# Minibinder edits against a zinicin-like metallopeptidase

The target is a zinicin-like metallopeptidase from Peptoniphilaceae.

Target sequence: MKVQEAVMDDRFDEMAEILDDAVDALPQEYLNGLNGGVLFSRKAIHDEEFNELYILGHYRVMGTVRAIELYYGSFMALFGHLPHEDLAYQLKETLYHELTHHLETLAGENDLELDDLAFMERYRRENE

Starting minibinder sequence: NIRLSKVRMEYLPDEAYELILELNEELQKGNYGKAKKIAEKIKENFPNIEVIYLEDKPFEDFSMYMEDGEIRIRTGRYLIIVREPQ

A model of the two together, with the target as the first chain:
């Protein structure tokens, strides 16, 4: 017997608004060089080695394009049951994690200032 | 020009996204003939994607952004617009 799934509670727009607000709140200089943008995709992505594990986000470099990709399907698989505030926390945590990769990549080329890294850690804590 | 875009990729198929990235790569290499073939392939294979060559505009670095609820990409002299499928 096939269980009929209710087509309800699509939370894509809810999460996209959280993401928009989070990105707008960042110092824009931390986003320099992120010309592919912060992308919010409906797909679910599995780990290459362990298919039961979901990937929530990815810092991607393709030639001259640098982008942060976040995966709604992966968030729903792991956190779809969470209320808004807790889901927002998980989304922001993932965003800041991927942004840290971007900043560390730039630091590997140009020695990132300690203040920038300390800011990201403080920012993450304040948004718990 | 450098404003970071927050892009909702609801209507951009993976195949189209990869072709757009390849288009950017060929433009950066100066392979304009190959870039044109990729642009034509995007046009032909994805009815919800418009590819416009801007004859009178300067070559621009890659940027991807939202405008009027549509995904827009500038790369070289191309403007690519991804619309909700009908």
């Amino acid at each position: 017997m096939k269980v009929q799934e209710a087509v309800m509670d699509d939370r894509f727009d809810e999460m996209a608004e959280i993401l928009d607000d989070a990105v707008d709140a960042l110092p824009q200089e931390y986003l320099n060089g992120l010309n592919g943008g912060v992308l919010f995709s409906r797909k679910a992505i599995h780990d290459e080695e362990f298919n039961e594990l979901y990937i929530l986000g990815h810092y991607r470099v393709m030639g001259t394009v640098r982008a942060i990709e976040l995966y709604y399907g992966s968030f729903m698989a792991l956190f779809g049951h969470l209320p808004h505030e807790d889901l927002a926390y998980q989304l922001k945590e993932t965003l800041y994690h991927e942004l840290t990769h971007h900043l560390e990549t730039l630091a590997g080329e140009n020695d990132l200032e300690l203040d920038d890294l300390a800011f990201m850690e403080r920012y993450r804590r304040e948004n718990e | 020009n450098i404003r970071l875009s927050k892009v909702r990729m609801e209507y951009l198929p993976d195949e189209a996204y990869e072709l757009i990235l390849e288009l950017n790569e060929e433009l950066q290499k100066g392979n304009y003939g190959k870039a044109k073939k990729i642009a034509e392939k995007i046009k032909e294979n994805f009815p919800n994607i418009e590819v416009i060559y801007l004859e009178d505009k300067p070559f621009e670095d890659f940027s991807m952004y939202m405008e009027d609820g549509e995904i827009r990409i500038r790369t070289g002299r191309y403007l690519i617009i991804v619309r909700e499928p009908q």

Every structure here, and every effect on binding, is computed rather than measured.

## 1. S5G

The binder edit S5G raises computed binding over the starting design. In this loop, serine and glycine make the same backbone hydrogen bond with target V38, but the neighbouring binder L4 now reaches target V23. Glycine's greater backbone freedom may help the loop settle against the target. This mutant becomes the template, the best design so far, on which further edits are made and judged.

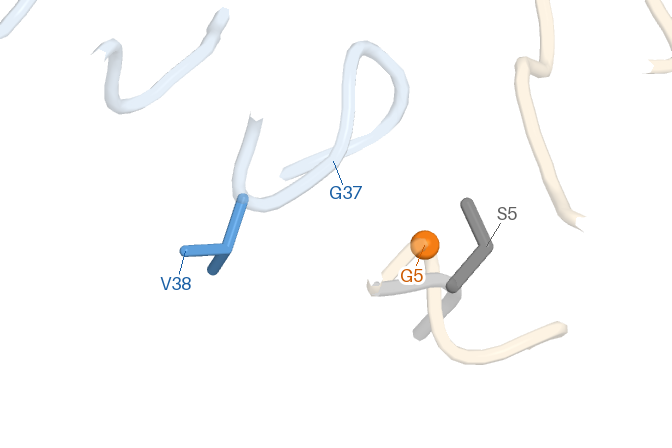
S5G beside target G37 and V38, with the old side chain in gray, the new one in orange and target residues in blue. In every panel, a dashed line is a polar contact in that particular model; the text follows the consensus of the predictions, so the two can differ.

## 2. I2Y

With I2Y, predicted binding stays about level. The binder's loop isoleucine only grazes target L31 and N32, and tyrosine finds no lasting partner, although binder L4 picks up target L34. A larger side chain seems to offer little at the fringe of the interface, and the template keeps I2.

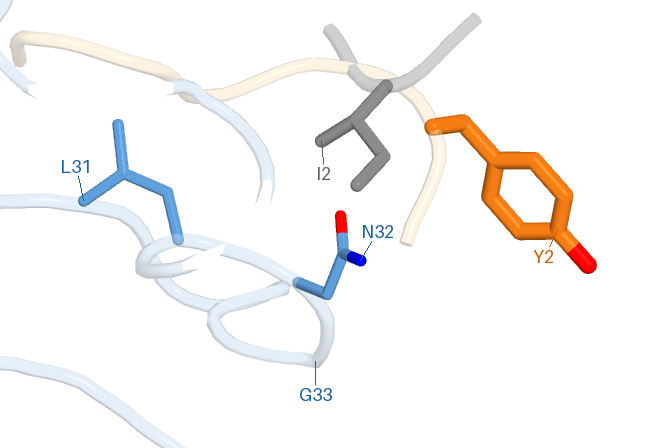
I2Y near target L31, N32 and G33.

## 3. R8M

R8M makes little difference to computed binding. On the binder's first strand, arginine lies against target F12 and A16, hydrogen-bonds to the A16 backbone and forms a salt bridge with target D20. Methionine trades all this for contact with target L39. The new hydrophobic contact may offset what is lost, but the edit is not carried forward.

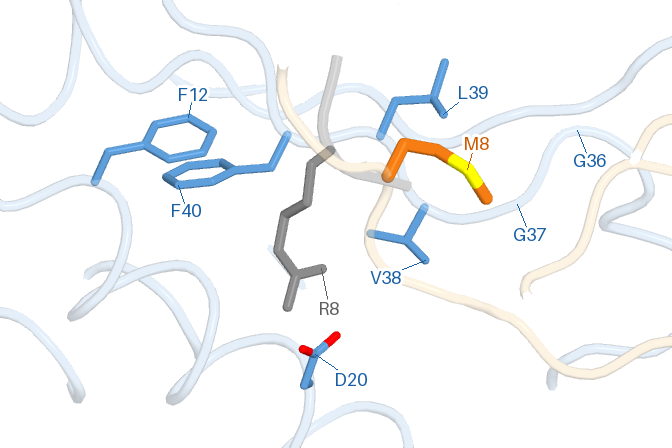
R8M among target residues including F12, D20 and L39.

## 4. K6L

K6L brings a large predicted gain. Lysine, on the binder's first strand, touches target D20 and V23 and forms a salt bridge with target D24. Leucine instead nestles between A16, L19 and D20 of the target helix and V38 and F40 of the target strand.

Covering this mostly hydrophobic groove is probably worth more than the salt bridge, since exposed charges are already well served by water. Elsewhere, binder F62 gains contact with target G36, while binder L4 leaves target V23 and binder G5 loses its backbone bond to target V38. The template now carries S5G/K6L.

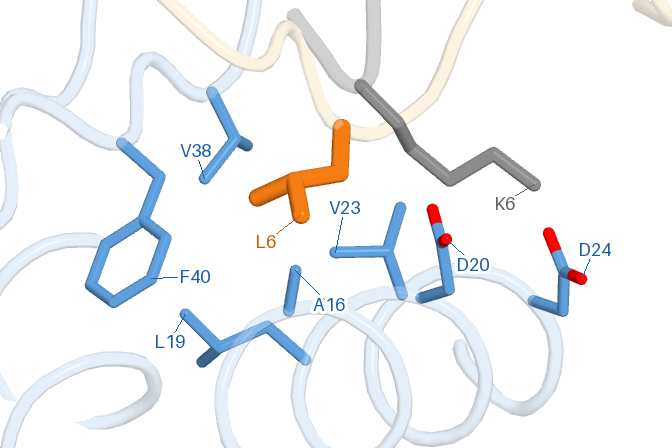
K6L with target A16, L19, D20, V23, D24, V38 and F40.

## 5. L6N

Computed binding falls sharply with L6N. Asparagine stays beside target L19 and D20 and hydrogen-bonds to D20 and the target A16 backbone, but lacks leucine's reach to target V38 and F40. Binder L4 and F62 also lose touch with target L31 and G36, respectively. New hydrogen bonds apparently cannot replace nonpolar contact across the groove, so L6 stays.

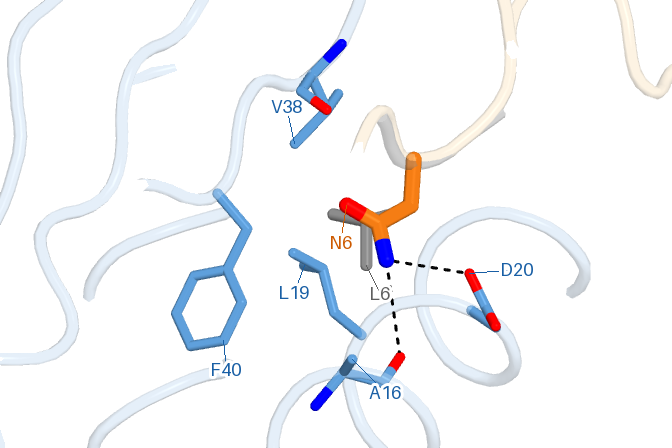
L6N amid target A16, L19, D20, V38 and F40.

## 6. R8Y

The R8Y mutant shows a predicted loss. Tyrosine still meets target A16, but contact with target F12 disappears and the salt bridge to target D20 gives way to a hydrogen bond. Binder G5 regains its bond to target V38, while binder F62 leaves target G36. The rigid ring may match neither arginine's charge pairing nor the alternative contact that flexible methionine finds in the earlier template. R8 is retained.

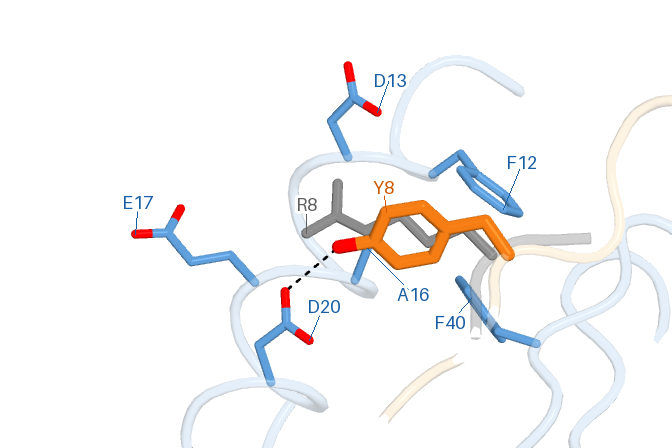
R8Y with nearby target residues, including F12, A16 and D20.

## 7. Y17F

Y17F leaves computed binding essentially unchanged. On the binder's first helix, tyrosine only brushes target L39, M62 and E69, whereas phenylalanine rests against L39. The backbone bond from binder G5 to target V38 returns, and binder F62 loses target G36. The hydroxyl appears dispensable, but removing it offers no clear advantage, and the template keeps tyrosine.

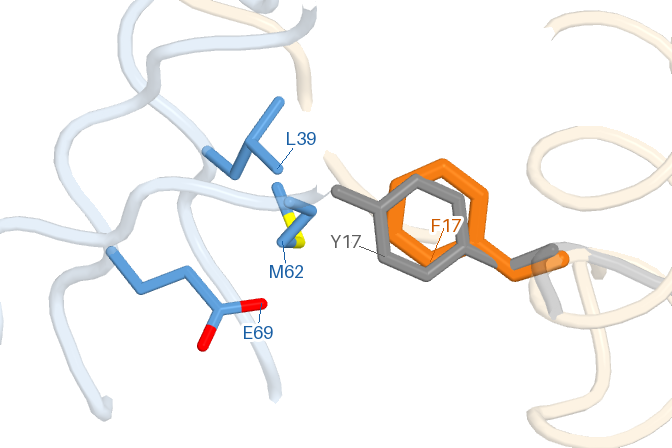
Y17F facing target L39, M62 and E69.

## 8. L6Y

A large predicted loss follows from L6Y. Tyrosine keeps leucine's contacts with target A16, L19 and F40 but drops D20 and V38. Binder L4, R8 and F62 also part from target L31, A16 and G36, respectively. Taken with lysine and asparagine, this suggests that the groove prefers a compact aliphatic group, with the long, flat ring fitting poorly. Leucine remains.

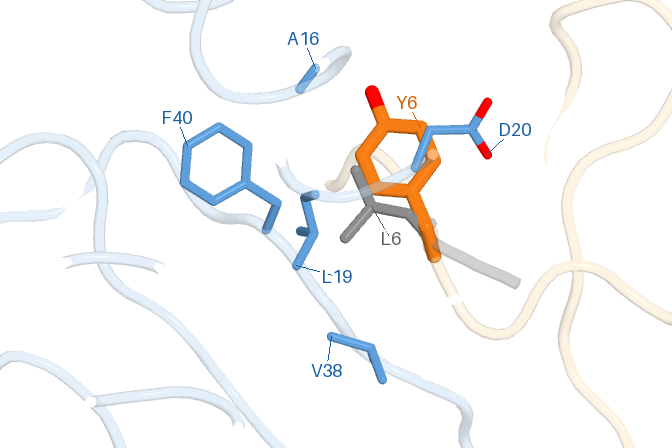
L6Y surrounded by target A16, L19, D20, V38 and F40.

## 9. F62R

With F62R, computed binding goes down. From a binder loop, phenylalanine contacts target G36 and V65 while its backbone hydrogen-bonds to target N35. Arginine keeps V65 and bonds to the N35 backbone, but loses G36. Nearby, binder M64 loses both its backbone bond with target N35 and its contact with G36. The long, charged side chain may unsettle this stretch of the binder, and the edit is dropped.

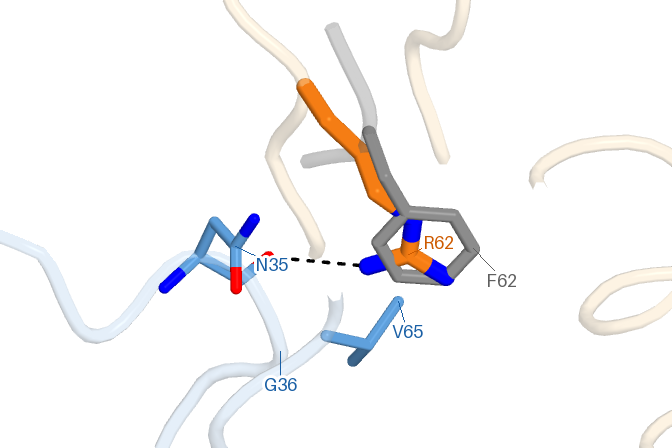
F62R next to target N35, G36 and V65.

## 10. M64N

Predicted binding holds steady with M64N. On the binder's third strand, methionine pairs its backbone with target N35 and touches target G36 and L39. Asparagine preserves the pairing and the G36 contact, giving up L39 but adding a hydrogen bond to the G36 backbone. The exchange looks roughly even, and M64 stays in the template.

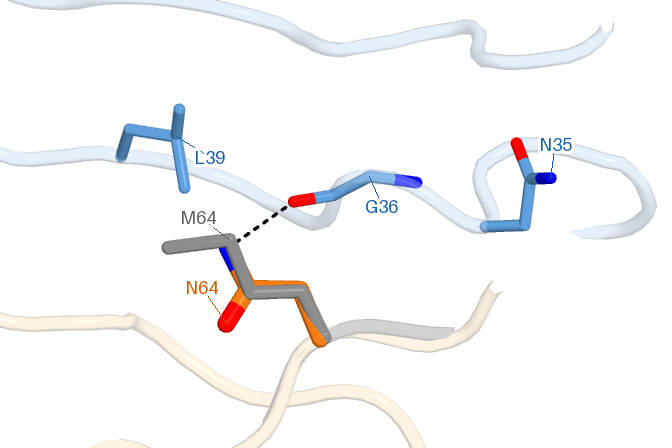
M64N alongside target N35, G36 and L39.

## 11. F62H

F62H gives neither a clear predicted gain nor a loss. Histidine maintains the binder's backbone hydrogen bond to target N35 and the contact with target V65, though not with G36. Since arginine also loses G36 and fares worse, that contact alone is unlikely to be decisive. A flat ring beside V65 may matter more. The template retains phenylalanine.

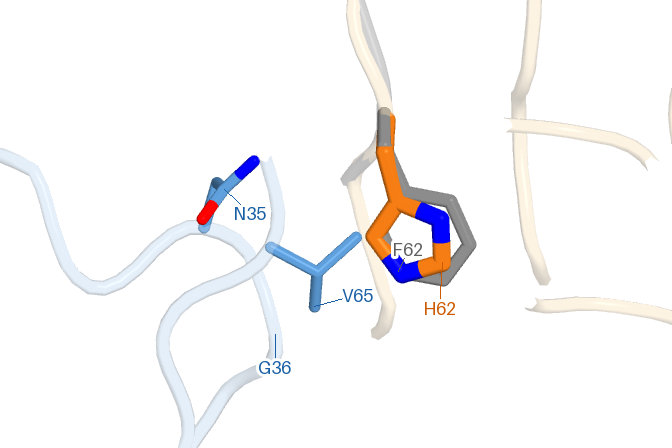
F62H with target N35, G36 and V65.

## 12. R8G

R8G sends computed binding steeply down. Glycine has only glancing contact with target F12 and F40, where arginine lies along target F12 and A16 and pairs with D20. Methionine's tolerance in the earlier template suggests that charge is not the only way to serve this position. Glycine, however, offers no substitute contact and may also loosen the binder strand. R8 is kept.

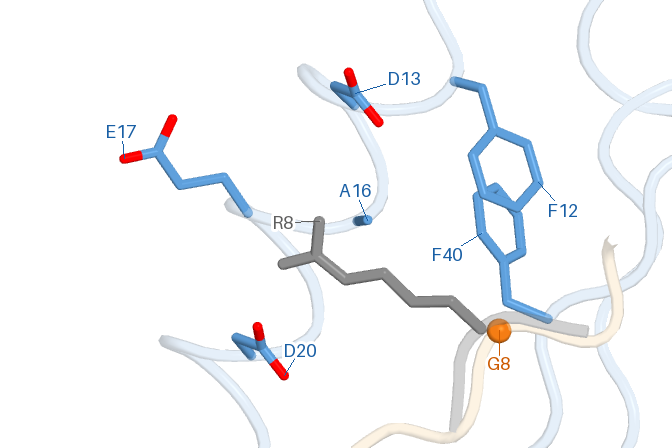
R8G opposite target residues including F12, A16, D20 and F40.

## 13. M64R

For M64R, the predicted loss is large. Arginine retains methionine's backbone pairing with target N35 and its contacts with target G36 and L39, and adds a hydrogen bond to the G36 backbone. Binder I2 gains target N35, while binder F62 loses G36.

These contacts do not explain the loss. Because neutral asparagine is tolerated, one possibility is that a bulky, charged group is costly here. The template is unchanged.

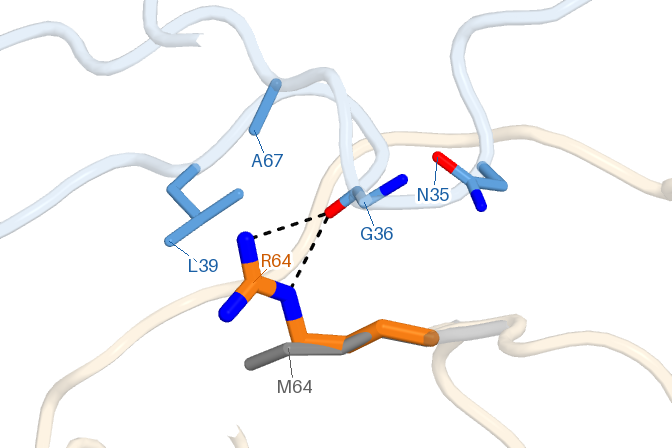
M64R near target N35, G36, L39 and A67.

## 14. F62G

Computed binding drops far below the template's with F62G. The binder's backbone bond to target N35 survives, but the ring's contacts with target G36 and V65 vanish. On the binder's first helix, L21 loses target V65, and N24 and Q28 lose target T64.

New hydrogen bonds, from binder Y17 to target E69 and from binder N24 to the target M62 backbone, do not appear to compensate. A side chain at binder position 62 may help seat that helix, and F62 stays.

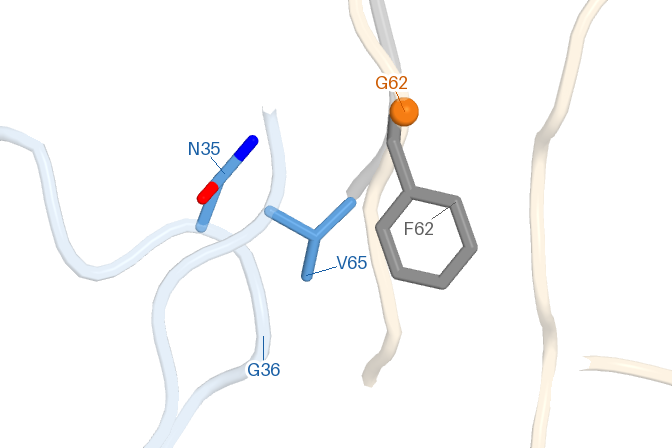
F62G beside target N35, G36 and V65.

## 15. L4P

L4P yields a predicted gain. Leucine in this binder loop touches target L31, while proline meets both L31 and L34. The adjacent binder R3 also gains hydrogen bonds to the backbone of target V23, D24 and L26. Proline restricts backbone rotation, so it may hold the loop in a shape that presents R3 to the end of the target helix. The template becomes S5G/K6L/L4P.

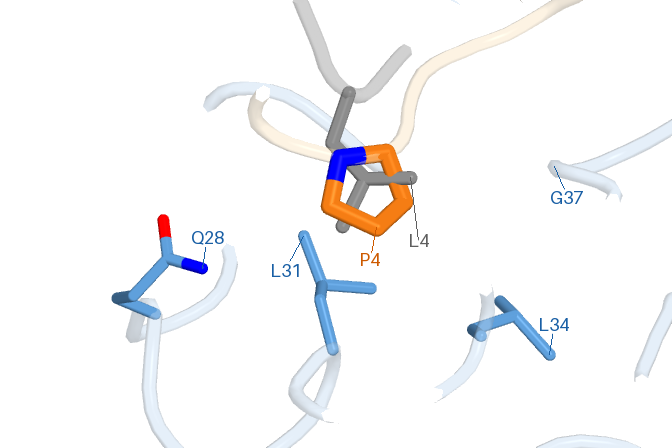
L4P with target Q28, L31, L34 and G37.

## 16. S63F

Computed binding is much the same after S63F. Serine on the binder's third strand scarcely reaches target N35, whereas phenylalanine leans against it. Binder R3 and L21 also gain contacts with target Q28 and M62, respectively. Laying a hydrophobic ring on a polar loop residue may simply earn little, and the edit is not adopted.

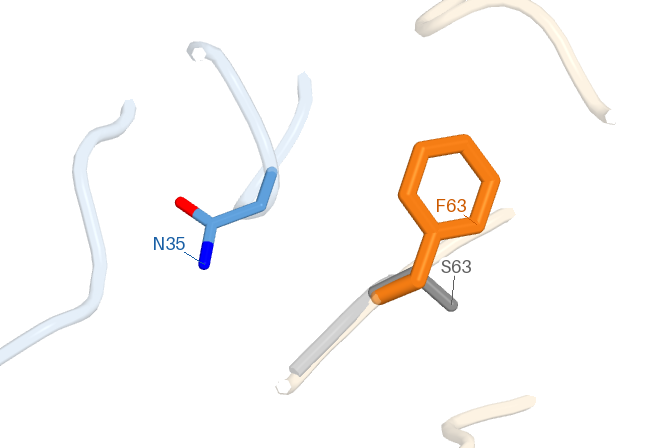
S63F next to target N35.

## 17. Q28Y

Q28Y has no appreciable effect on predicted binding. From the binder's first helix, glutamine and tyrosine each contact target T64. The ring finds no additional partner, which may be why its extra surface brings no benefit. The binder keeps Q28.

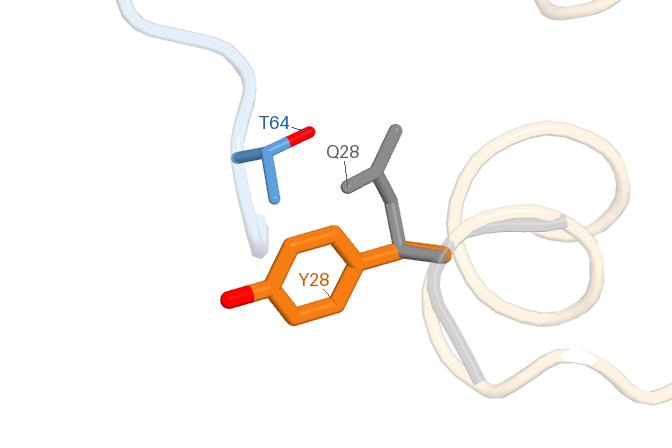
Q28Y facing target T64.

## 18. E10D

The E10D mutant roughly matches the template in computed binding. Either acidic residue in this binder loop touches target F12 and forms a salt bridge with target R42. The flexible arginine can presumably accommodate a partner that is one methylene shorter. E10 remains.

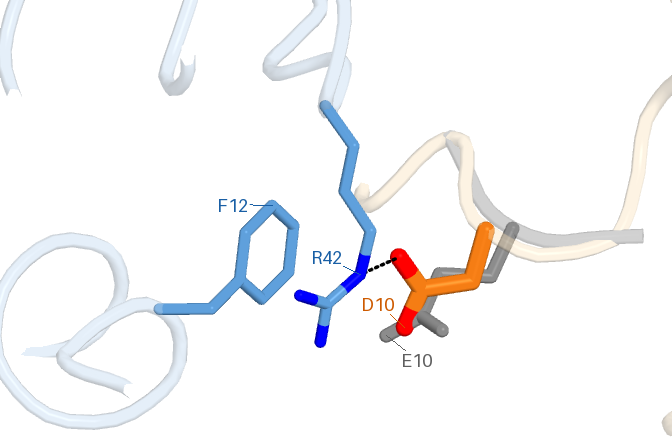
E10D with target F12 and R42.

## 19. M9L

With M9L, predicted binding hardly moves. Leucine preserves this binder loop's backbone bond to target F40 and its contact with target S41, but lacks methionine's packing against target L39 and F40. Meanwhile, binder L21 gains target M62. The backbone pairing may count for more than the exact hydrophobic shape, and the template keeps M9.

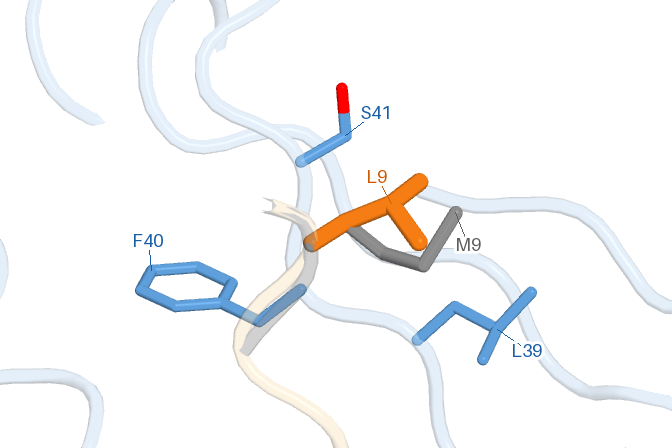
M9L along target L39, F40 and S41.

## What the predictions favor

The best design overall is L4P/S5G/K6L, with a confidently predicted interface and computed binding far above that of the start.

Its sequence: NIRPGLVRMEYLPDEAYELILELNEELQKGNYGKAKKIAEKIKENFPNIEVIYLEDKPFEDFSMYMEDGEIRIRTGRYLIIVREPQ

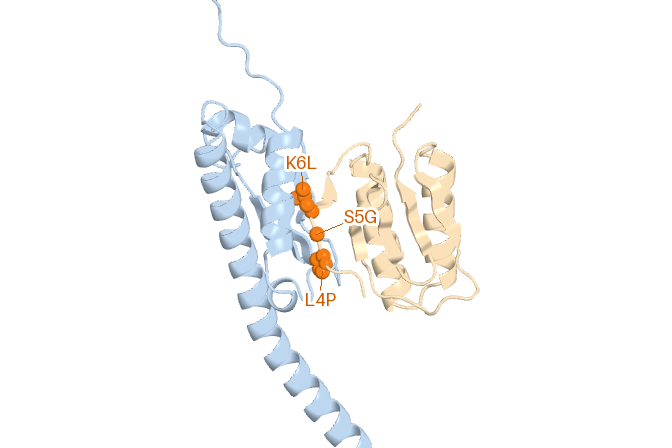
The whole complex, with the target in pale blue, the binder in pale orange and the L4P/S5G/K6L edits as orange spheres.

The modelled interface rests on backbone pairing: binder G5, V7 and M9 bond along target V38 and F40, and binder M64 bonds to target N35. On this frame, the predictions most clearly favor leucine at binder position 6, bridging the hydrophobic groove between the target's helix and strand. Lysine, asparagine and tyrosine all fare much worse there. Just upstream, they favor proline at 4 and glycine at 5, probably for the loop shape these allow.

Binder position 8 suits a long, flexible side chain, with arginine reaching target D13 and D20 in the best design. Position 62 suits a ring, phenylalanine or histidine, against target V65, and position 64 accepts neutral methionine or asparagine. The edits tried at binder positions 2, 9, 10, 17, 28 and 63 change little. Besides keeping leucine at 6, the predictions favor avoiding glycine or tyrosine at 8, glycine or arginine at 62, and arginine at 64.